# Mutational analysis of an antibody Fv designed against an SIS domain-containing protein

The starting design was an antibody Fv that rested both variable domains on an SIS domain-containing protein from Actinomycetes. The target sequence used may be one domain of that protein. All structures and outcomes here were predicted by a model, and none was tested in the laboratory.

Target: MTAEQTTFLGTGWTIGLAHEAALKNREASQSWTESYPAMDYRHGPIAIAAPNRVVWAFGPLPEGLAEQIETTGAGAVEPAIDPLASLVLAQRVALERALARGLDPDHPRSLTRSVIL

Starting design: VH: EVQLQESGPSLVKPSQTLSLTCSVTGDSVSKFHWSWIRKFPGNKLEYMGYIDKGGSTYYHPSLKSRISITRDTSKNQYYLQLNSVTTEDTATYYCARYNGRYWGQGTSVTVSS VL: DIVLTQSPATLSVTPGDSVSLSCRASQSVSVFLHWYQQKSHESPRLLIKYAWSRLSGIPSRFSGSGSGTDFTLSINSVETEDFGMYFCQQVHTDNRTFGGGTKLEIK

Backbone model:
């Protein structure tokens, strides 16, 4: 299996969430991650999107971007939940990915039992 | 509006080749990735494979020796060939866009003597 | 290959009930799981992509949850048009395997 690639996108205040998610996924699972403002993504960074790669959005994507991502074969993950809860979900995915790869992440960050919306 | 429609024979004899066509309107076959899926009697779905927008294919390992997915971008169509069919290939066959958003109506194919 | 086990196989309910449908993967598929509805004589309809993301036009009574190996599709206050088959599909690998389905039927 080739290394998985995930790009995190945010708009306005959620841009910080995208950067945090990219950092934590890289740290926890040794994944290839990037993060961008969603408005910047289609102007170049989208070139790395491909089948079996993921674009994770914190909040709604700009009009037309989800369809543009689809033409690359990448999956556009747009959880219909609060952006802070979406960040916690991305952290759980990173932890699960690390465990599946046999990695021993330093004491995984504790996720609260109240993450579920 | 994107629409997909399957066409082809409803009855095929064992050992023959099943050939199906998916006609796409409202979108270009060359811009997206396209799948074939089948549903067996008993409501079991099987993902058969896809052709990507560049023309490269993926096939499910159980079918790899006898499946072919091709396309004709000038006709805006893509195709399924399944060689050496048996009664176990009796199913409803669907064409669909890779992301699962758009499906044809399905075509019922019976493999019988 | 990844096996998806859906349970229950059949779920008999009265309109207005709330239900949960289970999909369990034989190994982790992260969030790469889709949910489909298929009514009699219709093609599959994508409801939820990537475990959590409801498609535009899908009623808000449908929601998805889970990650890794355990996934749930929830329907709050089932409507008469909701009866039919429900399938999960993993899209973590190119095999893009479907589950065996859950039939939601009127009691």
């Amino acid at each position: 299996m080739t290394a998985e690639q995930t790009t995190f996108l945010g708009t306005g205040w959620t841009i910080g969430l995208a950067h945090e998610a990219a950092l934590k996924n890289r740290e926890a699972s040794q994944s290839w991650t990037e993060s961008y403002p969603a408005m910047d993504y289609r102007h170049g960074p989208i070139a790395i999107a491909a089948p079996n790669r993921v674009v994770w959005a914190f909040g709604p994507l700009p009009e037309g971007l989800a369809e543009q991502i689809e033409t690359t074969g990448a999956g556009a993950v747009e959880p219909a939940i609060d952006p802070l809860a979406s960040l916690v979900l991305a952290q759980r995915v990173a932890l699960e990915r690390a465990l599946a790869r046999g990695l021993d992440p330093d004491h995984p960050r504790s996720l609260t039992r109240s993450v579920i919306l | 509006e994107v629409q997909l429609q399957e066409s082809g024979p409803s009855l095929v004899k064992p050992s023959q080749t099943l050939s199906l066509t998916c006609s796409v309107t409202g979108d270009s076959v060359s811009k997206f990735h396209w799948s074939w899926i089948r549903k067996f009697p008993g409501n079991k779905l099987e993902y058969m494979g896809y052709i990507d927008k560049g023309g490269s294919t993926y096939y499910h390992p159980s079918l790899k020796s006898r499946i072919s997915i091709t396309r004709d971008t000038s006709k805006n169509q893509y195709y399924l060939q399944l060689n050496s069919v048996t009664t176990e290939d009796t199913a409803t066959y669907y064409c669909a866009r890779y992301n699962g958003r758009y499906w044809g109506q399905g075509t019922s194919v019976t493999v019988s003597s | 290959d990844i096996v998806l086990t859906q349970s229950p196989a059949t779920l008999s309910v009265t309109p207005g009930d709330s239900v949960s449908l289970s999909c369990r993967a034989s190994q982790s598929v992260s969030v790469f799981l889709h949910w489909y509805q298929q009514k009699s004589h219709e093609s599959p309809r994508l409801l939820i992509k990537y475990a959590w993301s409801r498609l535009s036009g899908i009623p808000s009574r449908f929601s998805g949850s889970g990650s890794g190996t355990d996934f749930t599709l929830s329907i709050n206050s089932v409507e008469t048009e909701d009866f039919g088959m429900y399938f999960c599909q993993q899209v973590h690998t190119d095999n893009r395997t479907f589950g065996g389905g859950t039939k939601l039927e009127i009691k």

Heavy-chain residues carry the prefix H:, light-chain residues carry L:, and unprefixed residues belong to the target. Numbering is sequential along each chain and follows no standard antibody scheme.

The heavy chain covered the end of a target helix. H:Phe32 lay against Glu70 and Thr71, while H:Lys53 and H:His33 hydrogen-bonded to the backbones of Thr71 and Gly73, respectively. Glu70 also formed a salt bridge with H:Arg97 and a hydrogen bond with H:Asn99.

The light chain covered a mostly nonpolar surface. L:Val31 met Trp56, L:Phe32 met Val54, L:Tyr50 lay along the strand from Gly75 to Val77, and L:Trp52 touched Pro79, Ile81 and Leu89. At the margins, L:Lys49 paired with Glu78, L:Ser53 bonded to that residue's backbone, and the backbone of L:Gly68 bonded to Glu96. Each variant was made from, and compared with, the best design so far, called the working design.

(1) Mutating H:phenylalanine 32 to histidine and L:serine 53 to glutamine made the Fv far less likely to bind, by the model. No reliable complex emerged, so the new contacts were unknown. The pair put a smaller, polar ring against Glu70 and Thr71 and lengthened the side chain beside the Glu78 backbone, but neither mutation could be blamed individually.

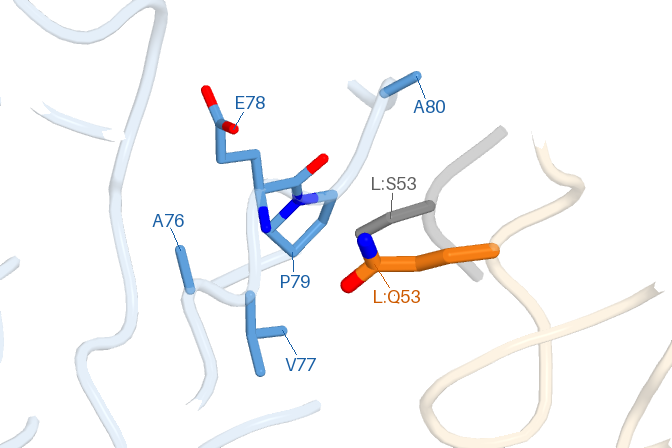
L:serine 53 to glutamine beside target Val77, Glu78 and Pro79, with the old side chain in gray, the new one in orange and target residues in blue. Only one of the repeated predictions is pictured each time, with dashes for its possible hydrogen bonds; a bond that most other predictions lack is treated as absent in the text.

(2) The combination of H:phenylalanine 32 to leucine and H:lysine 53 to tyrosine was predicted to be strongly deleterious. Both original residues, one in CDR-H1 and one in CDR-H2, had touched Thr71, and without them the model could not place the Fv with confidence. Losing a flat ring and a flexible hydrogen-bond donor together may have loosened the hold on the helix end.

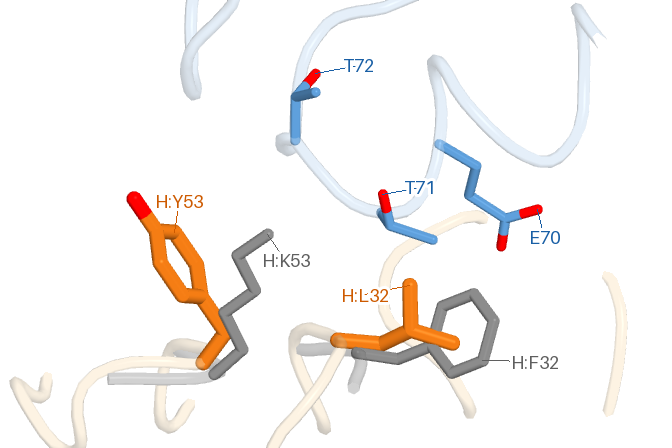
H:phenylalanine 32 to leucine and H:lysine 53 to tyrosine near target Glu70, Thr71 and Thr72, with the variant laid onto the earlier design's pose.

(3) Changing H:arginine 97 to serine along with L:serine 53 to alanine was expected to hurt severely. The binding mode became uncertain. Serine could not reproduce the salt bridge from CDR-H3 to Glu70, and alanine had no hydroxyl to offer the Glu78 backbone, so each chain probably gave up a polar anchor.

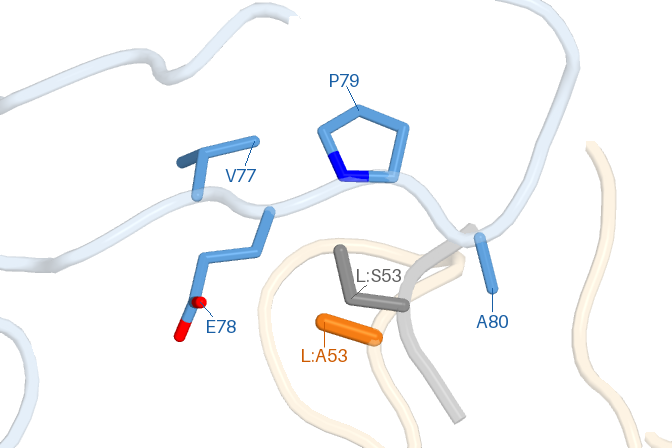
L:serine 53 to alanine near target Val77, Glu78 and Pro79.

(4) With H:lysine 31 to aspartate and L:serine 53 to tyrosine, binding became much less likely, by the model. H:Lys31 had only grazed Thr71, but reversing its charge put a carboxylate near an acidic helix. Tyrosine, meanwhile, brought a rigid ring to the site of a small hydrogen-bonding residue. Either could have interfered, and no dependable structure was available to distinguish them. The starting design remained the working design.

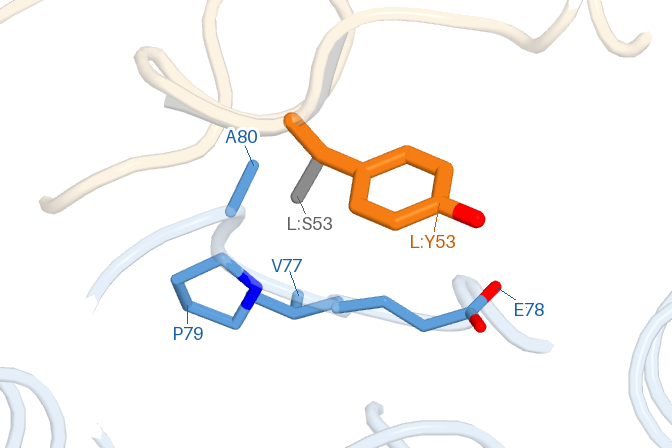
L:serine 53 to tyrosine near target Val77, Glu78 and Pro79, with the variant laid onto the earlier design's pose.

(5) Mutating H:histidine 33 to tyrosine and L:serine 53 to glutamine was predicted to be beneficial. Where histidine had bonded to the Gly73 backbone, the larger tyrosine lay against Pro51, Thr72 and Gly73 and bonded to the backbone of Thr72. Glutamine kept the bond to the Glu78 backbone and added packing against Val77 and Glu78. Both residues thus combined a polar contact with broader surface coverage, a plausible source of their joint gain.

Elsewhere, H:Lys31 settled against Thr71 and formed a salt bridge with Glu67, although H:Asp27 also came near that like charge and L:Trp52 left Ile81. Both mutations entered the working design.

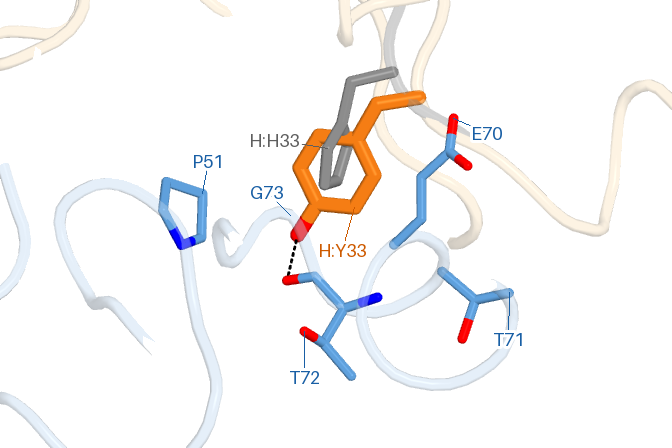
H:histidine 33 to tyrosine among target Pro51, Thr72 and Gly73.

(6) The model rated a variant with H:phenylalanine 32 to leucine and H:tyrosine 50 to proline less likely to bind. Phenylalanine had by now spanned Glu67, Glu70 and Thr71, whereas leucine reached only Thr71. Proline lost the tyrosine's faint contact with Pro51 and may also have strained the local backbone. H:Lys31 let go of Glu67 and Thr71, a loss that relief of the repulsion at H:Asp27 apparently did not offset.

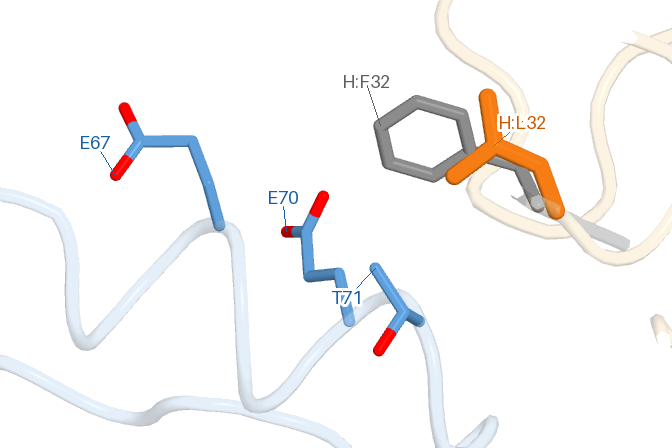
H:phenylalanine 32 to leucine beside target Glu67, Glu70 and Thr71.

(7) H:tyrosine 33 to glycine, paired with H:tyrosine 98 to tryptophan, was expected to hurt greatly. Both tyrosines had rested on Gly73, and the variant had no well-defined pose. Glycine removed the side chain that had covered Pro51 and Thr72, while tryptophan may have been too bulky for the neighboring space.

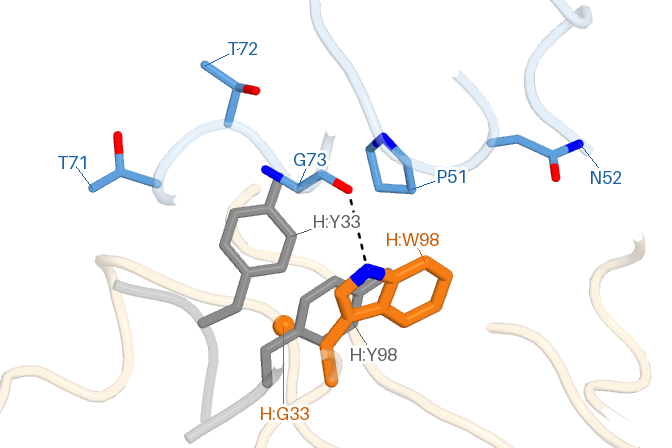
H:tyrosine 33 to glycine and H:tyrosine 98 to tryptophan near target Pro51, Thr72 and Gly73.

(8) H:phenylalanine 32 to leucine and H:lysine 53 to tyrosine, now applied to the updated working design, were again predicted to be strongly deleterious. As in variant 2, no credible complex formed. The contacts acquired in variant 5 evidently could not compensate for altering both residues at Thr71.

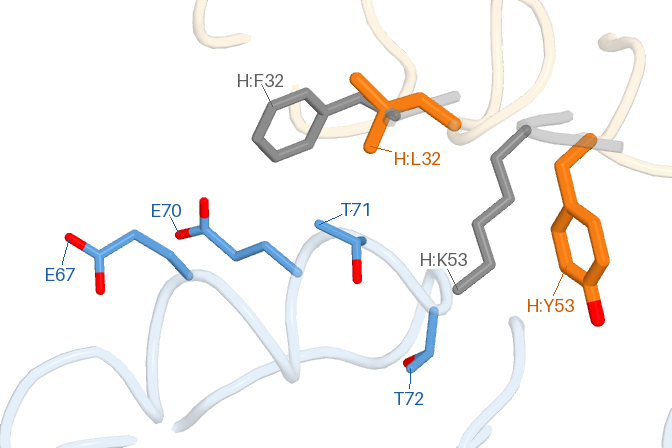
H:phenylalanine 32 to leucine and H:lysine 53 to tyrosine near target Glu67, Glu70, Thr71 and Thr72.

(9) On its own, H:lysine 53 to isoleucine left the Fv far less likely to bind, by the model. Lysine had both lain against Thr71 and bonded to its backbone. Isoleucine, shorter and without a donor group, scarcely reached it, and L:Gln53 also lost contact with Val77. Exposed carbonyls at the end of a helix favor a positively charged donor, which may explain why lysine suited this site and why the tyrosine variants also fared poorly.

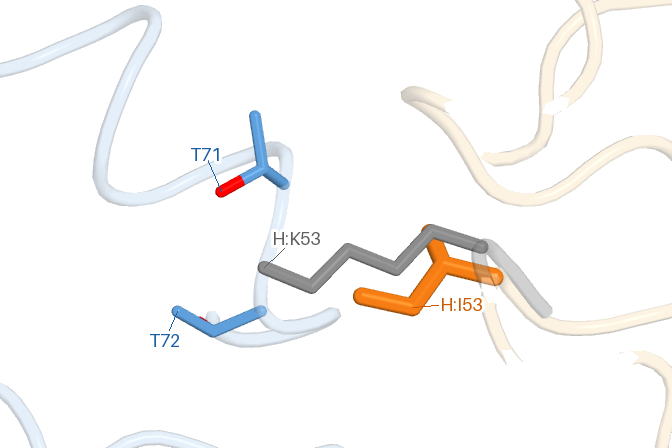
H:lysine 53 to isoleucine beside target Thr71 and Thr72.

(10) The single mutation H:phenylalanine 32 to lysine was predicted to be highly deleterious. Although the ring had sat against Glu67 and Glu70, a positive charge in its place yielded no trustworthy pose. Charge complementarity was therefore insufficient, perhaps because this position needed a compact ring to fit the helix or support its own loop.

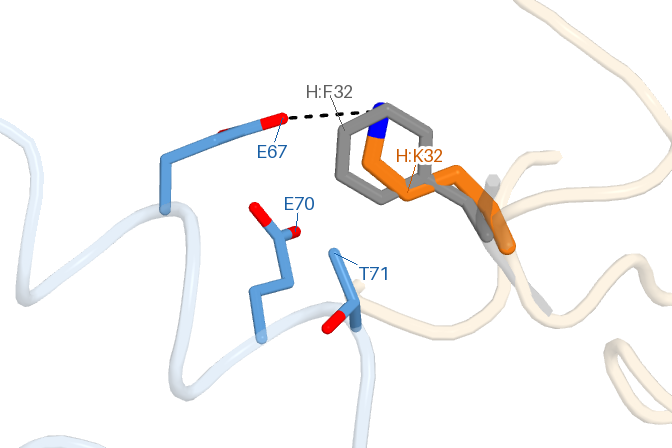
H:phenylalanine 32 to lysine near target Glu67, Glu70 and Thr71.

(11) Mutating L:tryptophan 52 to lysine was expected to hurt badly. In the working design this CDR-L2 indole lay against Trp56 and Leu89, and with lysine the model found no convincing arrangement. A thin, charged side chain was probably a poor cover for that hydrophobic patch.

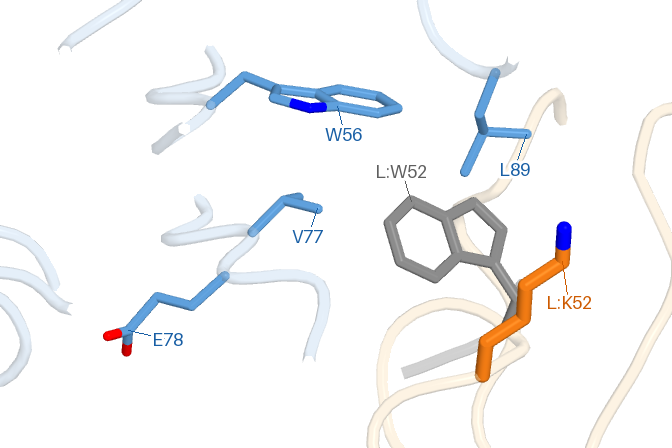
L:tryptophan 52 to lysine near target Trp56, Val77 and Leu89.

(12) L:aspartate 94 to asparagine was predicted to be neutral. Both residues made only glancing contact with Met1, Pro51 and Asn52, suggesting that the charge at this edge of CDR-L3 mattered little. The working design kept aspartate.

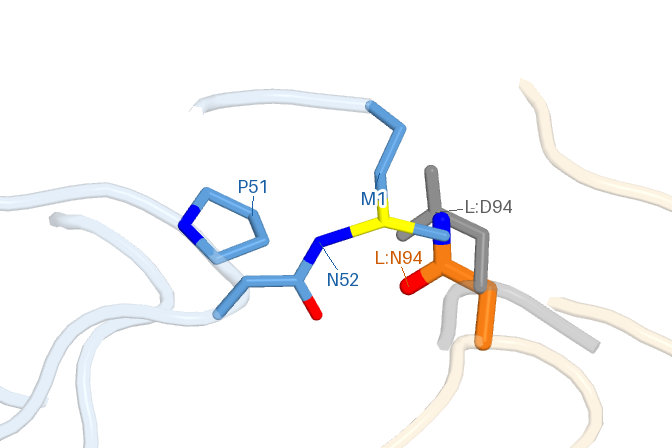
L:aspartate 94 to asparagine near target Met1, Pro51 and Asn52.

(13) A variant carrying H:tyrosine 98 to threonine and L:threonine 93 to glutamine was much less likely to bind, by the model. The original residues had touched Gly73 and Met1, respectively, and their replacements gave no settled complex. Threonine may have been too short to cover Gly73, though its effect could not be separated from that of glutamine.

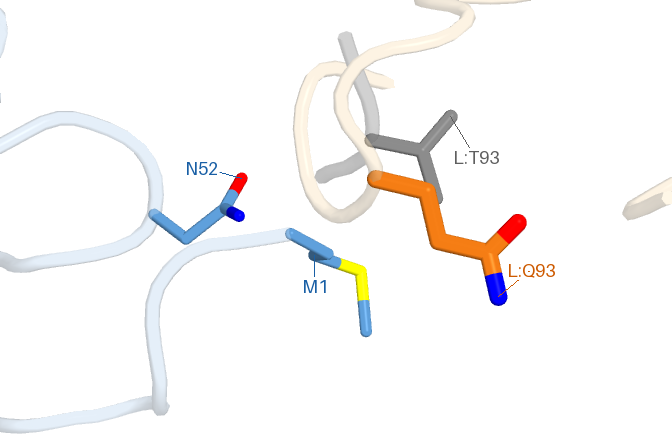
L:threonine 93 to glutamine near target Met1 and Asn52.

(14) Together, H:phenylalanine 32 to histidine and L:phenylalanine 32 to glutamine were expected to help. Histidine only brushed Thr71, and glutamine retained the contact with Val54. New polar links appeared elsewhere, as L:Lys49 formed a salt bridge with Glu70 and L:Asp94 bonded to Asn52. H:Lys31 lost its contacts with Glu67 and Thr71, while H:Asp27 moved clear of Glu67.

The mutated residues' own contacts did not explain the gain, which may have come from a small resettling of the Fv. The same histidine had been part of the unfavorable variant 1, so its value could depend on the surrounding residues. Both mutations were carried forward.

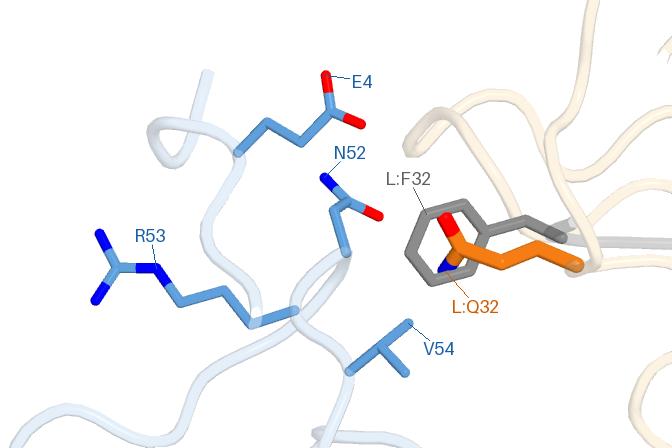
L:phenylalanine 32 to glutamine beside target Asn52, Arg53 and Val54.

(15) L:valine 31 to isoleucine made the Fv more likely to bind, by the model. With one more carbon, this CDR-L1 side chain kept its contact with Trp56 and also reached Val93, presumably filling the hydrophobic patch more completely. H:His32 gained a hydrogen bond to Glu67, H:Arg97 formed a salt bridge with the same glutamate, and L:Gln32 bonded to the Asn52 backbone. This single mutation, whose modelled effects extended across both chains, joined the working design.

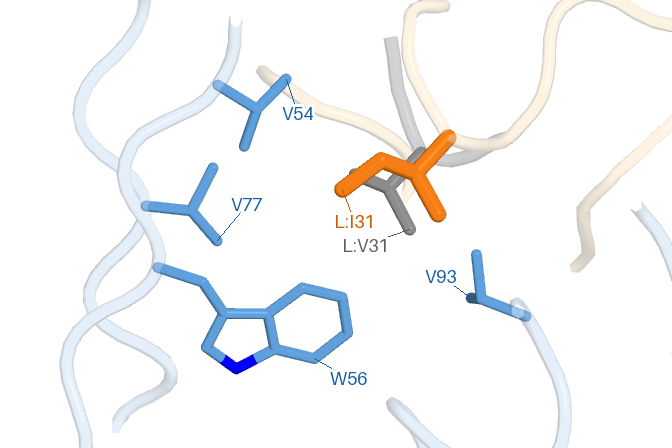
L:valine 31 to isoleucine among target Val54, Trp56 and Val93.

(16) The pair H:tyrosine 98 to leucine and L:aspartate 94 to arginine was predicted to be deleterious. Leucine touched Pro51 as well as Gly73, but arginine lay against Thr2 and lacked the aspartate's bond to Asn52. H:His32 and H:Arg97 both lost Glu67, and L:Lys49 lost a bond to the Ala76 backbone. The added packing seemingly could not repay these polar losses.

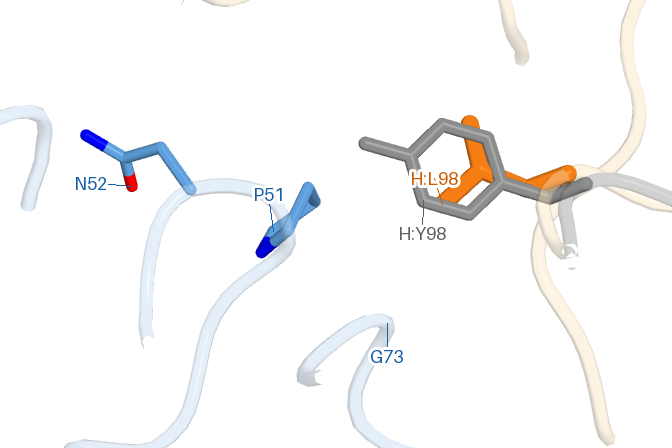
H:tyrosine 98 to leucine near target Pro51, Asn52 and Gly73.

(17) Mutating L:tyrosine 50 to leucine and L:tryptophan 52 to phenylalanine was expected neither to help nor to hurt. Leucine kept Gly75 and Val77 and added Ala76, while phenylalanine kept Trp56 and Leu89 but fell short of Val93. L:Lys49 gained a salt bridge with Glu78 as H:Arg97 lost its bridge with Glu67. Unlike lysine in variant 11, these residues preserved a nonpolar surface, which probably accounted for the tolerance. They were not retained.

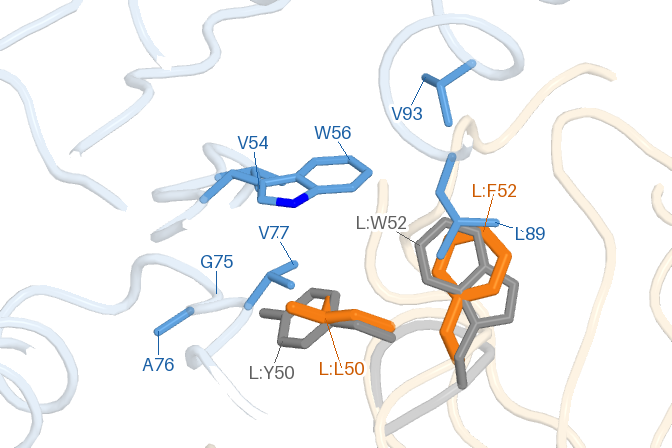
L:tyrosine 50 to leucine and L:tryptophan 52 to phenylalanine near target Trp56, Gly75, Ala76, Val77, Leu89 and Val93.

The best design overall was variant 15, which carried H:His32, H:Tyr33, L:Ile31, L:Gln32 and L:Gln53. By the model, it was far more likely to bind than the starting design, and its interface was predicted with confidence.

Final design: VH: EVQLQESGPSLVKPSQTLSLTCSVTGDSVSKHYWSWIRKFPGNKLEYMGYIDKGGSTYYHPSLKSRISITRDTSKNQYYLQLNSVTTEDTATYYCARYNGRYWGQGTSVTVSS VL: DIVLTQSPATLSVTPGDSVSLSCRASQSVSIQLHWYQQKSHESPRLLIKYAWQRLSGIPSRFSGSGSGTDFTLSINSVETEDFGMYFCQQVHTDNRTFGGGTKLEIK

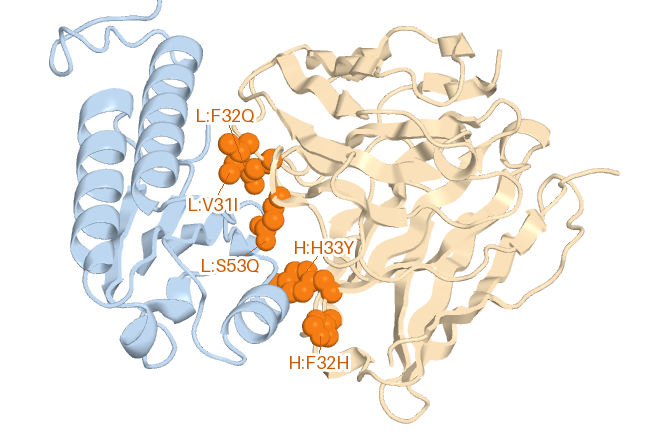
The whole final complex, with the target in pale blue, the binder in pale orange and the side chains that differ from the start as orange spheres.

Taken together, the predictions favored a binder that met the target's acidic helix with well-placed donors. H:Lys53 bonded to the Thr71 backbone, H:His32 and H:Arg97 engaged Glu67, and H:Asn99 and L:Lys49 engaged Glu70. Tyrosines at H:33 and H:98 covered the adjoining surface around Gly73. The patch formed by Trp56, Leu89 and Val93 favored nonpolar bulk, with isoleucine at L:31 and an aromatic ring at L:52, while tyrosine or leucine at L:50 covered the neighboring strand. At the rim, glutamines at L:32 and L:53 combined packing with backbone hydrogen bonds, although each was only introduced alongside another mutation.

The clearest things to avoid, by the model, were isoleucine at H:53 and lysine at H:32 or L:52, each strongly deleterious alone. On the weaker evidence of paired mutations, the predictions also disfavored leucine at H:32, the replacements tried for H:Tyr33, H:Arg97 and H:Tyr98, and an acidic residue at H:31.